# Editing an antibody Fv against a bacterial DUF488 protein

The target was a bacterial DUF488 domain-containing protein, possibly just one domain of it. The site lay mainly on two neighbouring stretches of loop and helix, one presenting a glutamine and the other rich in acidic residues.

Target sequence: MLKLKRVYDGVSQQDGKRILVDGVWPRGIKKEDLEHDEWYKDIAPSADLRKWFDHDADKWEEFKKKYKKELKNQKELVDKIKEDADGHNVTLLYAAKETEHNQAVVIKEYIDGK

Starting Fv: VH: QVQLQESGPGLVKPSETLSLTCTVSGFSVRLNRLHWVRQAPGKGLEWLGVIESGETTYYNTPFTSRLTISVDTSKNQFSLKLSSVTAADTAVYYCARFRIQYFAHWGQGTLVTVSS VL: EIVLTQSPDFQSVTPKEKVTITCRASQSVSSYLHWYQQKPDQSPKLLIKHATTLESGIPSRFSGSGSGTDFTLTINSLEAEDAATYYCQQSNNYPFTFGQGTKLEIK

Predicted complex (target, then binder):
Amino acid sequence: MLKLKRVYDGVSQQDGKRILVDGVWPRGIKKEDLEHDEWYKDIAPSADLRKWFDHDADKWEEFKKKYKKELKNQKELVDKIKEDADGHNVTLLYAAKETEHNQAVVIKEYIDGK
Amino acid sequence: QVQLQESGPGLVKPSETLSLTCTVSGFSVRLNRLHWVRQAPGKGLEWLGVIESGETTYYNTPFTSRLTISVDTSKNQFSLKLSSVTAADTAVYYCARFRIQYFAHWGQGTLVTVSS
Amino acid sequence: EIVLTQSPDFQSVTPKEKVTITCRASQSVSSYLHWYQQKPDQSPKLLIKHATTLESGIPSRFSGSGSGTDFTLTINSLEAEDAATYYCQQSNNYPFTFGQGTKLEIK
Repeated sequence: MLKLKRVYDGVSQQDGKRILVDGVWPRGIKKEDLEHDEWYKDIAPSADLRKWFDHDADKWEEFKKKYKKELKNQKELVDKIKEDADGHNVTLLYAAKETEHNQAVVIKEYIDGK
Repeated sequence: QVQLQESGPGLVKPSETLSLTCTVSGFSVRLNRLHWVRQAPGKGLEWLGVIESGETTYYNTPFTSRLTISVDTSKNQFSLKLSSVTAADTAVYYCARFRIQYFAHWGQGTLVTVSS
Repeated sequence: EIVLTQSPDFQSVTPKEKVTITCRASQSVSSYLHWYQQKPDQSPKLLIKHATTLESGIPSRFSGSGSGTDFTLTINSLEAEDAATYYCQQSNNYPFTFGQGTKLEIK
């Protein structure tokens, strides 16, 4: 099962495999303090796309379309997440305060076939 | 540098409560999963339980009615209480940091003897 | 509860020999199976994580293999310092469990 969680929220065994999907390290967390199995830095949105989006909710639907195009170039990482989530919990970790309009939501939609 | 150190009484009377503290440095108890494991003399390792972030706890089945694990974030410590002890609870008690699905760091252990 | 059964319980071994210790899980633990070494009066020490990955600072004579239910720890050329008790441990599900241990002694 593919799940989403902020890096600042608690760690649970139900998280399963924990994968950081931010392009930069989360602010305010030492590397030894963030429990994560992988940091898929390259799956994150491009810097240009992230800057253009700038957390603007009015741009959300267009951001999803543009980011899903970028995800097509990350087949190896997407396939690893899909394989790991088949029969096991996988949690995508993200730092953004916005829980509904972030890159982790789009990765989940992409993998779920939406 | 990561360190864990168990402390508490080495001798506990039957039927009383065993109480231990683990003092940690080099990481925050708030963002980590913190476990207790014990080993009776000449025996194997036995997992007791965990406190996860948000103070959710999970205990091994034999201990669900007697075990309490708690955290004190202001002191960067976590603790174990085991009630109604018997001689069968005599063991070396370890605190351990669980990370990326394995125990990377262990305290040195403290022997607790349950005896009249 | 996932039971881990190690084999053998005890083995007396000659230096330079290859040693194989097995761990069988009562149900699949995927790759969430880890190996620890414990010497007398010491805390356990991580050797192998995620079934096959050697922990930093551990000699290359140690290796791990397997997935699912059947796992193996191998010491390819035993050294005297390897006399210890070895434990497998699963972290797939709570409660976490350890194998009963395998004690290696030097002949």

All structures and outcomes here came from computational prediction, not from experiment. Residues are numbered sequentially along each chain.

At the start, target Gln13 lay against light-chain Tyr94 and Phe96 and formed hydrogen bonds with heavy-chain Arg33, Glu52 and Gln101 and the backbone of light-chain Ser91. CDR-H3 ran along the acidic stretch, from target Glu32 to Asp37.

## CDR-H3 and the residues around target Gln13

The first mutant combined heavy-chain Ser53Gly, Arg99Phe and Ile100Leu with light-chain Ser30Gly. The old heavy-chain residues touched target Gly10, Glu32 and Glu35 through Asp37, respectively, while the light-chain serine grazed target His88. Computed binding was essentially unchanged, so the start remained the running best. The phenylalanine lay against target Leu34 and Glu35, but the leucine kept only a backbone hydrogen bond, so gains and losses may have cancelled.

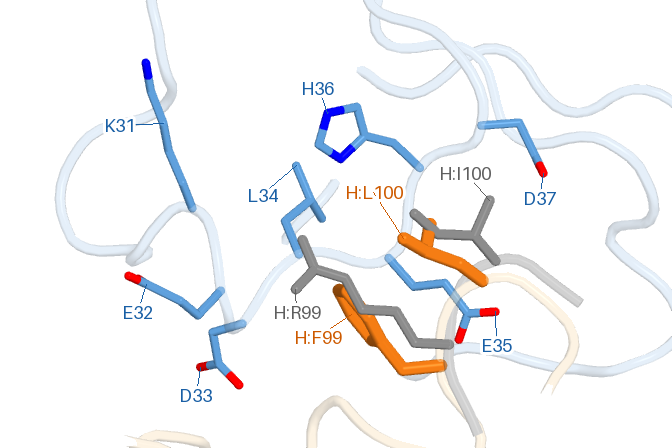
Heavy-chain Arg99Phe and Ile100Leu beside target Lys31 through Asp37, with old side chains gray, new ones orange and target residues blue. Throughout, dashed lines are the polar contacts of just the one model drawn; a bond that most other predictions lack is treated as absent in the text.

Next came heavy-chain Gly26Thr, Tyr58Ser and Gln101Glu with light-chain Tyr94His. The last two positions both contacted target Gln13. The result was a predicted loss. The Fv could not be placed reliably, though a new carboxylate near target Asp37 would plausibly be repelled.

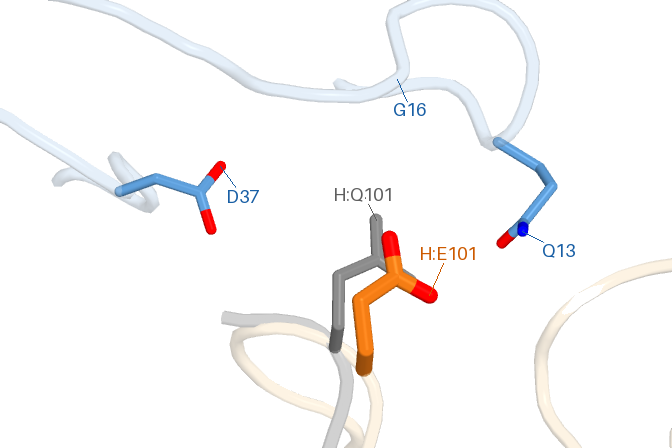
Heavy-chain Gln101Glu near target Gln13, Gly16 and Asp37.

Heavy-chain Phe98Arg and Gln101Thr were joined by light-chain Tyr32Glu. The glutamine hydrogen-bonded to target Gln13, the phenylalanine brushed it, and the tyrosine had no lasting contact. Computed binding went down sharply. No dependable pose emerged; threonine may have been too short to reach the glutamine's partner.

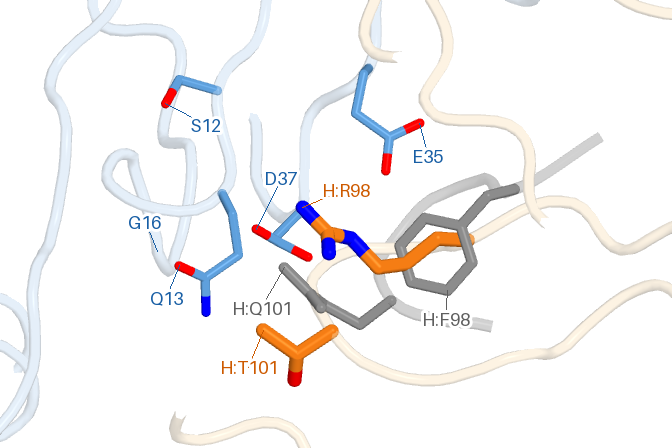
Heavy-chain Gln101Thr and Phe98Arg near target Gln13, Glu35 and Asp37.

Another mutant carried heavy-chain Phe27Pro, Arg33Lys and Glu52Asp with light-chain Asn92Arg. Besides holding target Gln13, the old arginine formed a salt bridge with target Glu35 and the glutamate bonded to target Ser12. A large predicted loss followed, with the pose uncertain. Lysine and aspartate preserve charge, so reach and hydrogen-bond geometry may have mattered, although the proline could also have distorted CDR-H1.

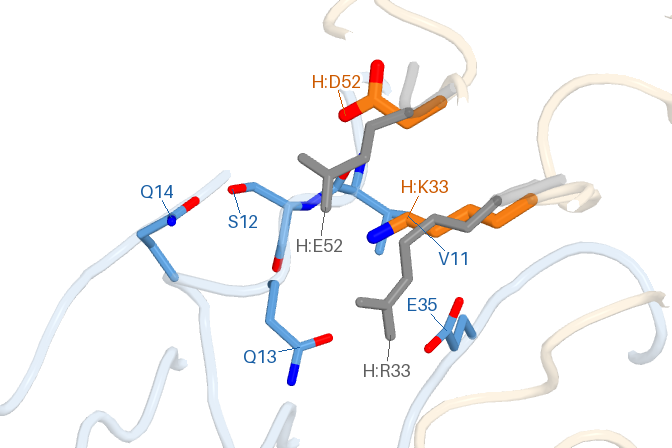
Heavy-chain Arg33Lys and Glu52Asp, laid onto the earlier design's pose, near target Ser12, Gln13 and Glu35.

Heavy-chain Ser28Arg, Arg99Val and Gln101Thr replaced residues touching target Asp33, Glu32 and Gln13, respectively. Computed binding fell steeply. Without a trustworthy complex, I could only suspect the shortened CDR-H3 side chains.

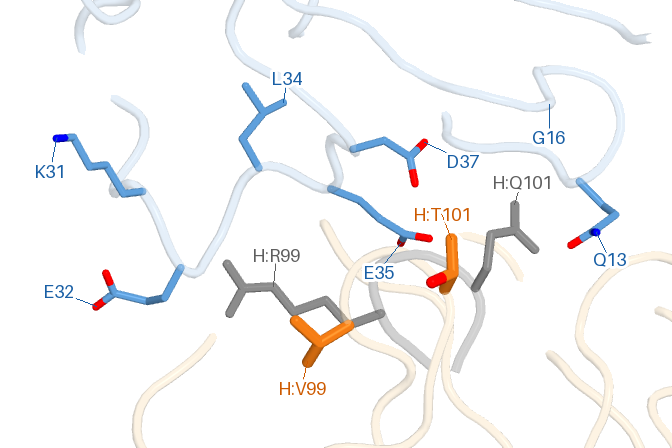
Heavy-chain Arg99Val and Gln101Thr near target Gln13, Glu32 and Glu35.

Heavy-chain Phe27Lys, Arg33Val and Gln101Ser were tried with light-chain Tyr32Gln. The arginine and glutamine both bonded to target Gln13, whereas the aromatics contributed little contact. The predicted loss was large. No reliable pose remained, perhaps because two partners of target Gln13 were replaced at once.

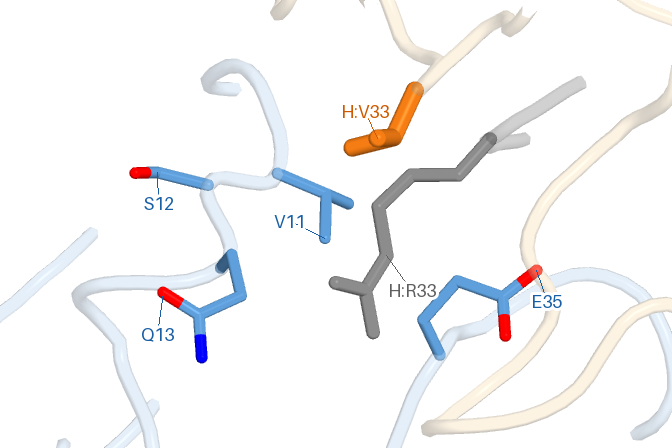
Heavy-chain Arg33Val near target Val11, Gln13 and Glu35.

Heavy-chain Arg33Asn came with light-chain His50Ala and Tyr94His. The arginine and tyrosine flanked target Gln13, while the old histidine had no stable partner. Computed binding went far down. The placement was again unclear, but a short, neutral asparagine cannot replace the salt bridge to target Glu35.

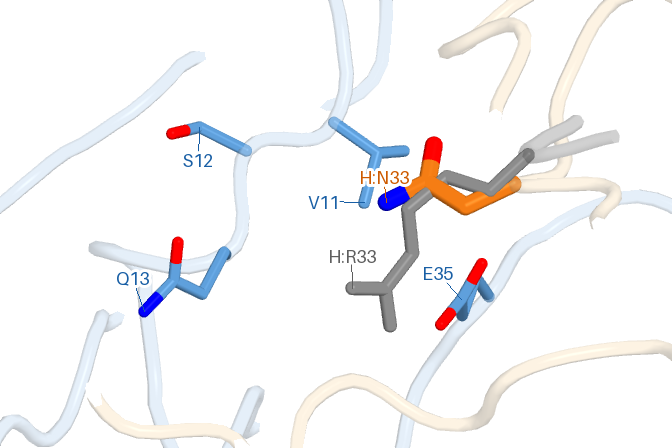
Heavy-chain Arg33Asn near target Val11, Gln13 and Glu35.

## CDR-H2 and the acidic stretch under CDR-H3

Heavy-chain Ile100Leu was then made alone. The isoleucine rested on target His36 and Asp37, with its backbone bonded to target Glu35. Computed binding went up, and this mutant became the running best. Leucine kept those contacts, while target Glu32 gained packing from heavy-chain Val2 and Arg97 and a salt bridge with the latter. Moving the side-chain branch away from the backbone may have let the loop settle differently.

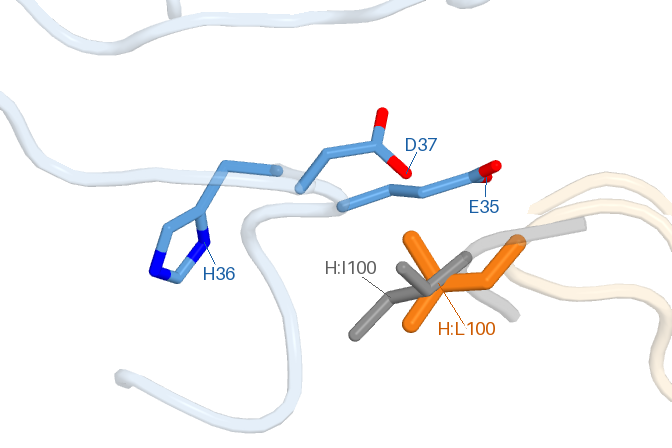
Heavy-chain Ile100Leu beside target Glu35, His36 and Asp37.

On that background, heavy-chain Ser53Gln replaced a serine that touched target Gly10 and bonded to the backbone of target Val11. It brought a predicted loss. Glutamine kept the bond and added packing on that valine, but heavy-chain Glu52 and Arg97 lost packing on target Ser12 and Glu32, respectively. The extra bulk probably shifted the fit.

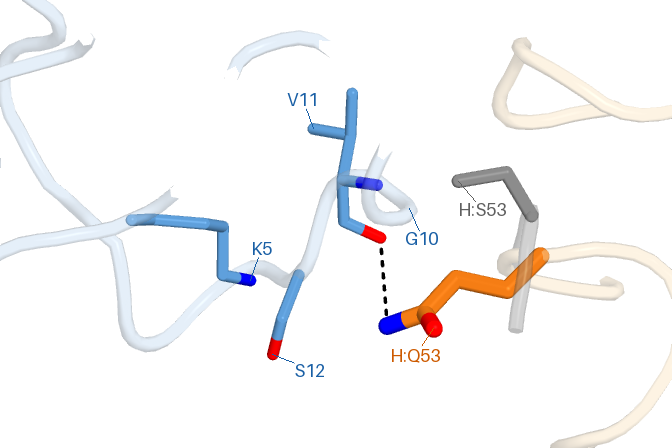
Heavy-chain Ser53Gln beside target Gly10, Val11 and Ser12.

The next mutant had heavy-chain Glu55Gly, Arg99Phe and Gln101Arg. The glutamate had no steady partner, the old arginine touched target Glu32 and Glu35, and the glutamine bonded to target Gln13. Computed binding went down. The new arginine instead reached the target's Gly16 backbone and formed a salt bridge with its Asp37, while heavy-chain Arg97 lost its own salt bridge. The new charge pair apparently did not repay what was given up.

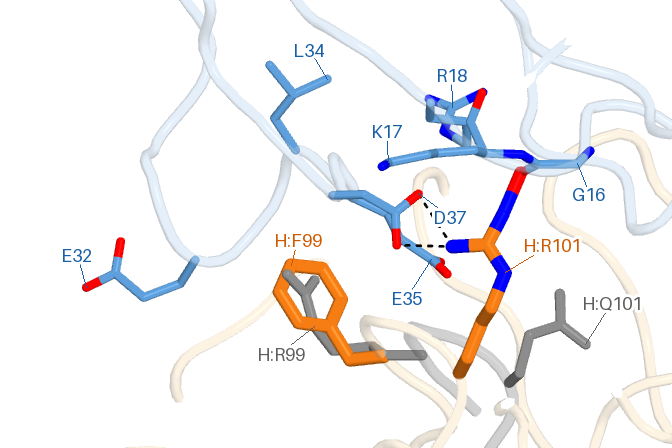
Heavy-chain Arg99Phe and Gln101Arg near target Gly16, Leu34 and Asp37.

Heavy-chain Arg99Phe and Gln101Arg were also combined with heavy-chain Ser53Asn and Tyr58Thr, replacing the serine beside target Gly10 and a tyrosine without lasting contact. This too gave a predicted loss. The phenylalanine covered target Glu32 through Glu35, but heavy-chain Ser28 lost its backbone bond to target Asp33. Larger side chains at heavy-chain 53 or 101 may have been responsible.

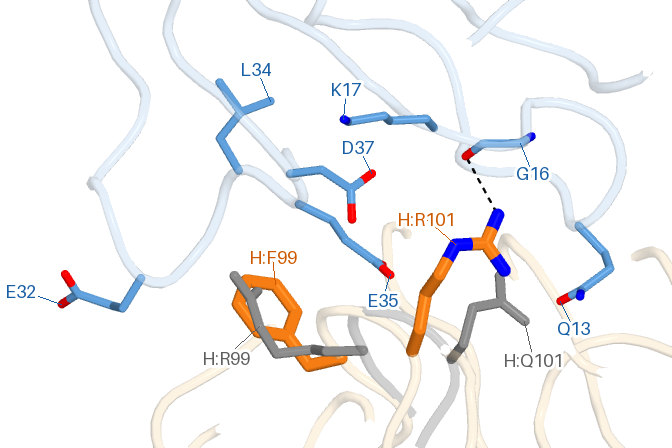
Heavy-chain Arg99Phe and Gln101Arg near target Gln13, Gly16, Glu32 and Glu35.

Heavy-chain Phe98Met and Arg99Phe were paired with light-chain Asn93Asp. Of the old residues, only the arginine made firm contact, at target Glu32 and Glu35. A predicted gain made this the running best. The new phenylalanine lay across target Glu32, Leu34 and Glu35, while the methionine and aspartate only grazed the target, and heavy-chain Arg97 lost its salt bridge. The ring plausibly suited the leucine and the glutamates' aliphatic stems, though no edit was isolated.

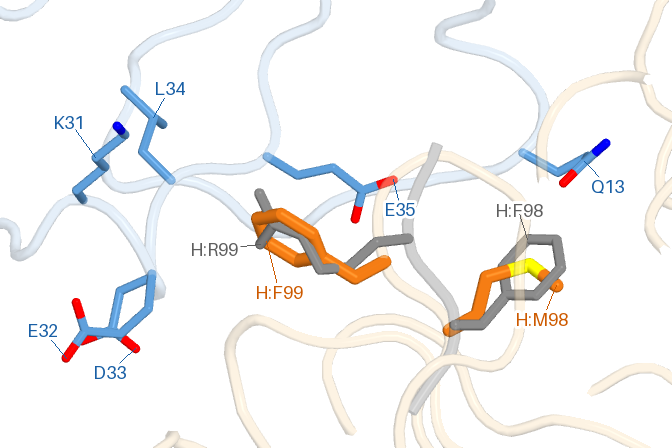
Heavy-chain Arg99Phe and Phe98Met near target Glu32, Leu34 and Glu35.

## The CDR-H3 tip and CDR-L3

Heavy-chain Leu31His, Leu100His and Gln101Tyr followed. The first leucine skimmed target Tyr8 through Val11, the second covered target Glu35 through Asp37, and the glutamine bonded to target Gln13. Computed binding dropped heavily. Heavy-chain His100 packed only against target His36, and the tyrosine bonded to the backbone of target Gly16 instead. Two adjacent rings may have fitted this surface poorly.

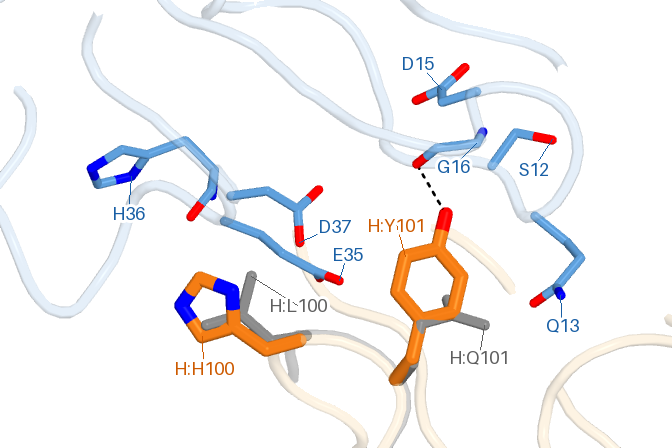
Heavy-chain Leu100His and Gln101Tyr near target Gln13, Gly16 and His36.

Heavy-chain Arg30Ile and Leu100Pro came with light-chain Asn92Tyr and the reversion Asp93Asn. The leucine lay on target Glu35 through Asp37, the old asparagine's backbone bonded to target Gln13, and the others made glancing contacts. Computed binding rose, and all four edits entered the running best. Proline, lacking an amide hydrogen, lost the backbone bond to target Glu35 but kept the packing, and the tyrosine reached target His88. Heavy-chain Gln101 switched from target Gln13 to target Gly16 and Asp37, while heavy-chain Glu52 lost its bond to target Ser12. A stiffer loop or the added aromatic contact could explain the gain.

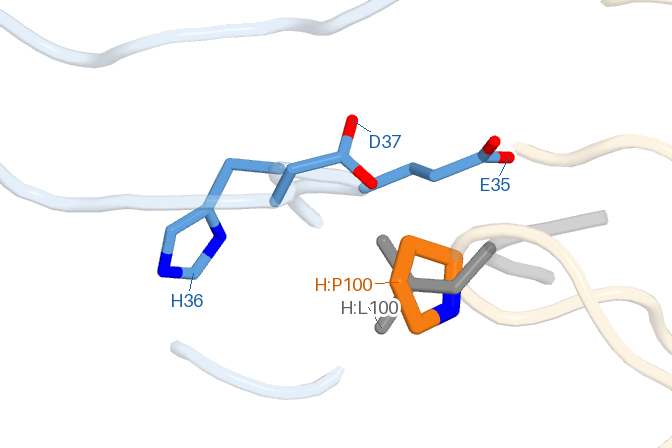
Heavy-chain Leu100Pro beside target Glu35, His36 and Asp37.

Heavy-chain Ser53Gln and Gln101Arg were then made with light-chain Asn93Asp. The serine bonded to target Val11, the old glutamine to target Gly16 and Asp37, and the asparagine brushed target Gln13. The outcome was a large predicted loss. Arginine formed a salt bridge with target Asp37, yet heavy-chain Pro100 lost all its packing, as though the longer neighbour had lifted it away.

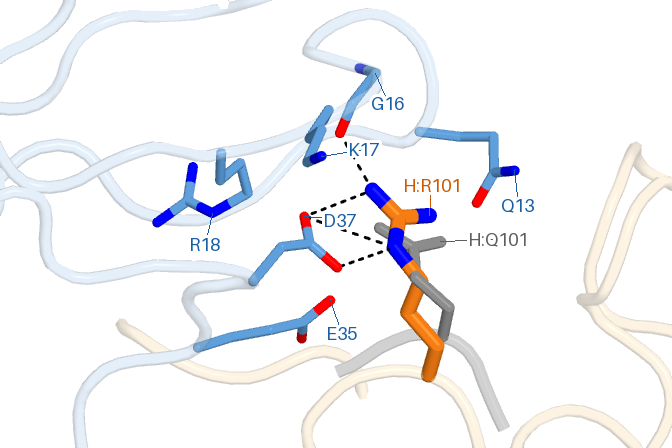
Heavy-chain Gln101Arg near target Gly16, Glu35 and Asp37.

Heavy-chain Phe27Tyr and Glu52Gln were combined with light-chain Tyr94His and Phe96Leu. The first position grazed target Glu32 and Asp33, and the other three all contacted target Gln13. Computed binding went down a long way. No convincing pose was found, possibly because the enclosure around that glutamine had been disrupted.

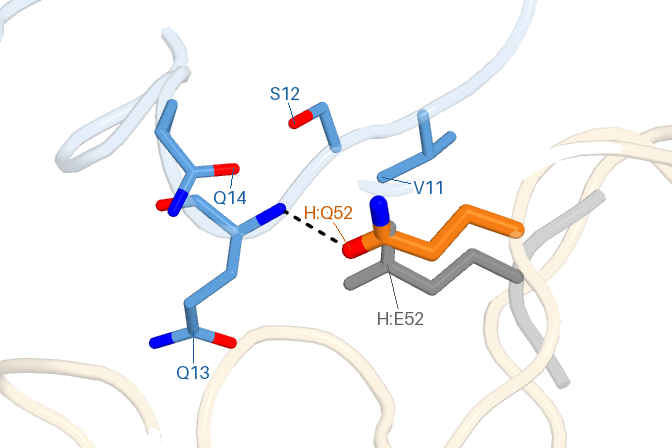
Heavy-chain Glu52Gln near target Val11 through Gln14.

## The whole interface

The overall best design differed from the start by heavy-chain Arg30Ile, Phe98Met, Arg99Phe and Ile100Pro and light-chain Asn92Tyr. Its predicted gain over the start was large, and its interface was modelled with moderate confidence.

Final Fv: VH: QVQLQESGPGLVKPSETLSLTCTVSGFSVILNRLHWVRQAPGKGLEWLGVIESGETTYYNTPFTSRLTISVDTSKNQFSLKLSSVTAADTAVYYCARMFPQYFAHWGQGTLVTVSS VL: EIVLTQSPDFQSVTPKEKVTITCRASQSVSSYLHWYQQKPDQSPKLLIKHATTLESGIPSRFSGSGSGTDFTLTINSLEAEDAATYYCQQSYNYPFTFGQGTKLEIK

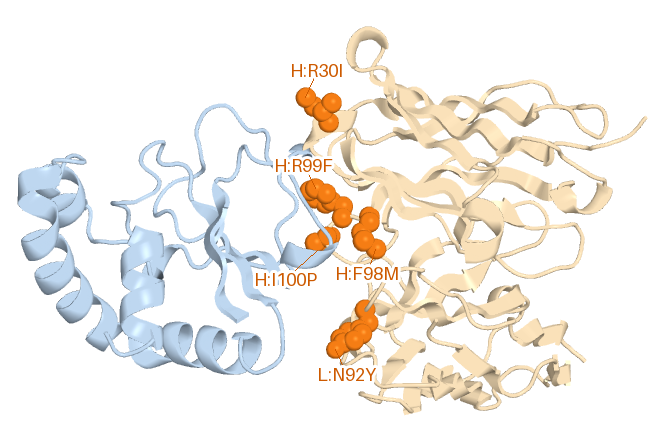
The final complex, with the target pale blue, the binder pale orange and side chains that differ from the start as orange spheres.

The predictions favored enclosing target Gln13 with heavy-chain Arg33 and Glu52 for hydrogen bonds and light-chain Tyr94 and Phe96 for aromatic packing, with the arginine also pairing with target Glu35. Along the acidic stretch they favored nonpolar packing: phenylalanine at heavy-chain 99 and leucine or proline at heavy-chain 100. Tyrosine at light-chain 92 extended the interface to target His88. Of these edits, only the leucine was tested alone.

The predictions also favored a small residue at heavy-chain 53 and glutamine at heavy-chain 101. Every mutant replacing that glutamine lost computed binding, although each carried other edits too. They argued against disturbing the side chains around target Gln13, and against adding arginine at heavy-chain 101 merely because the surface opposite is acidic.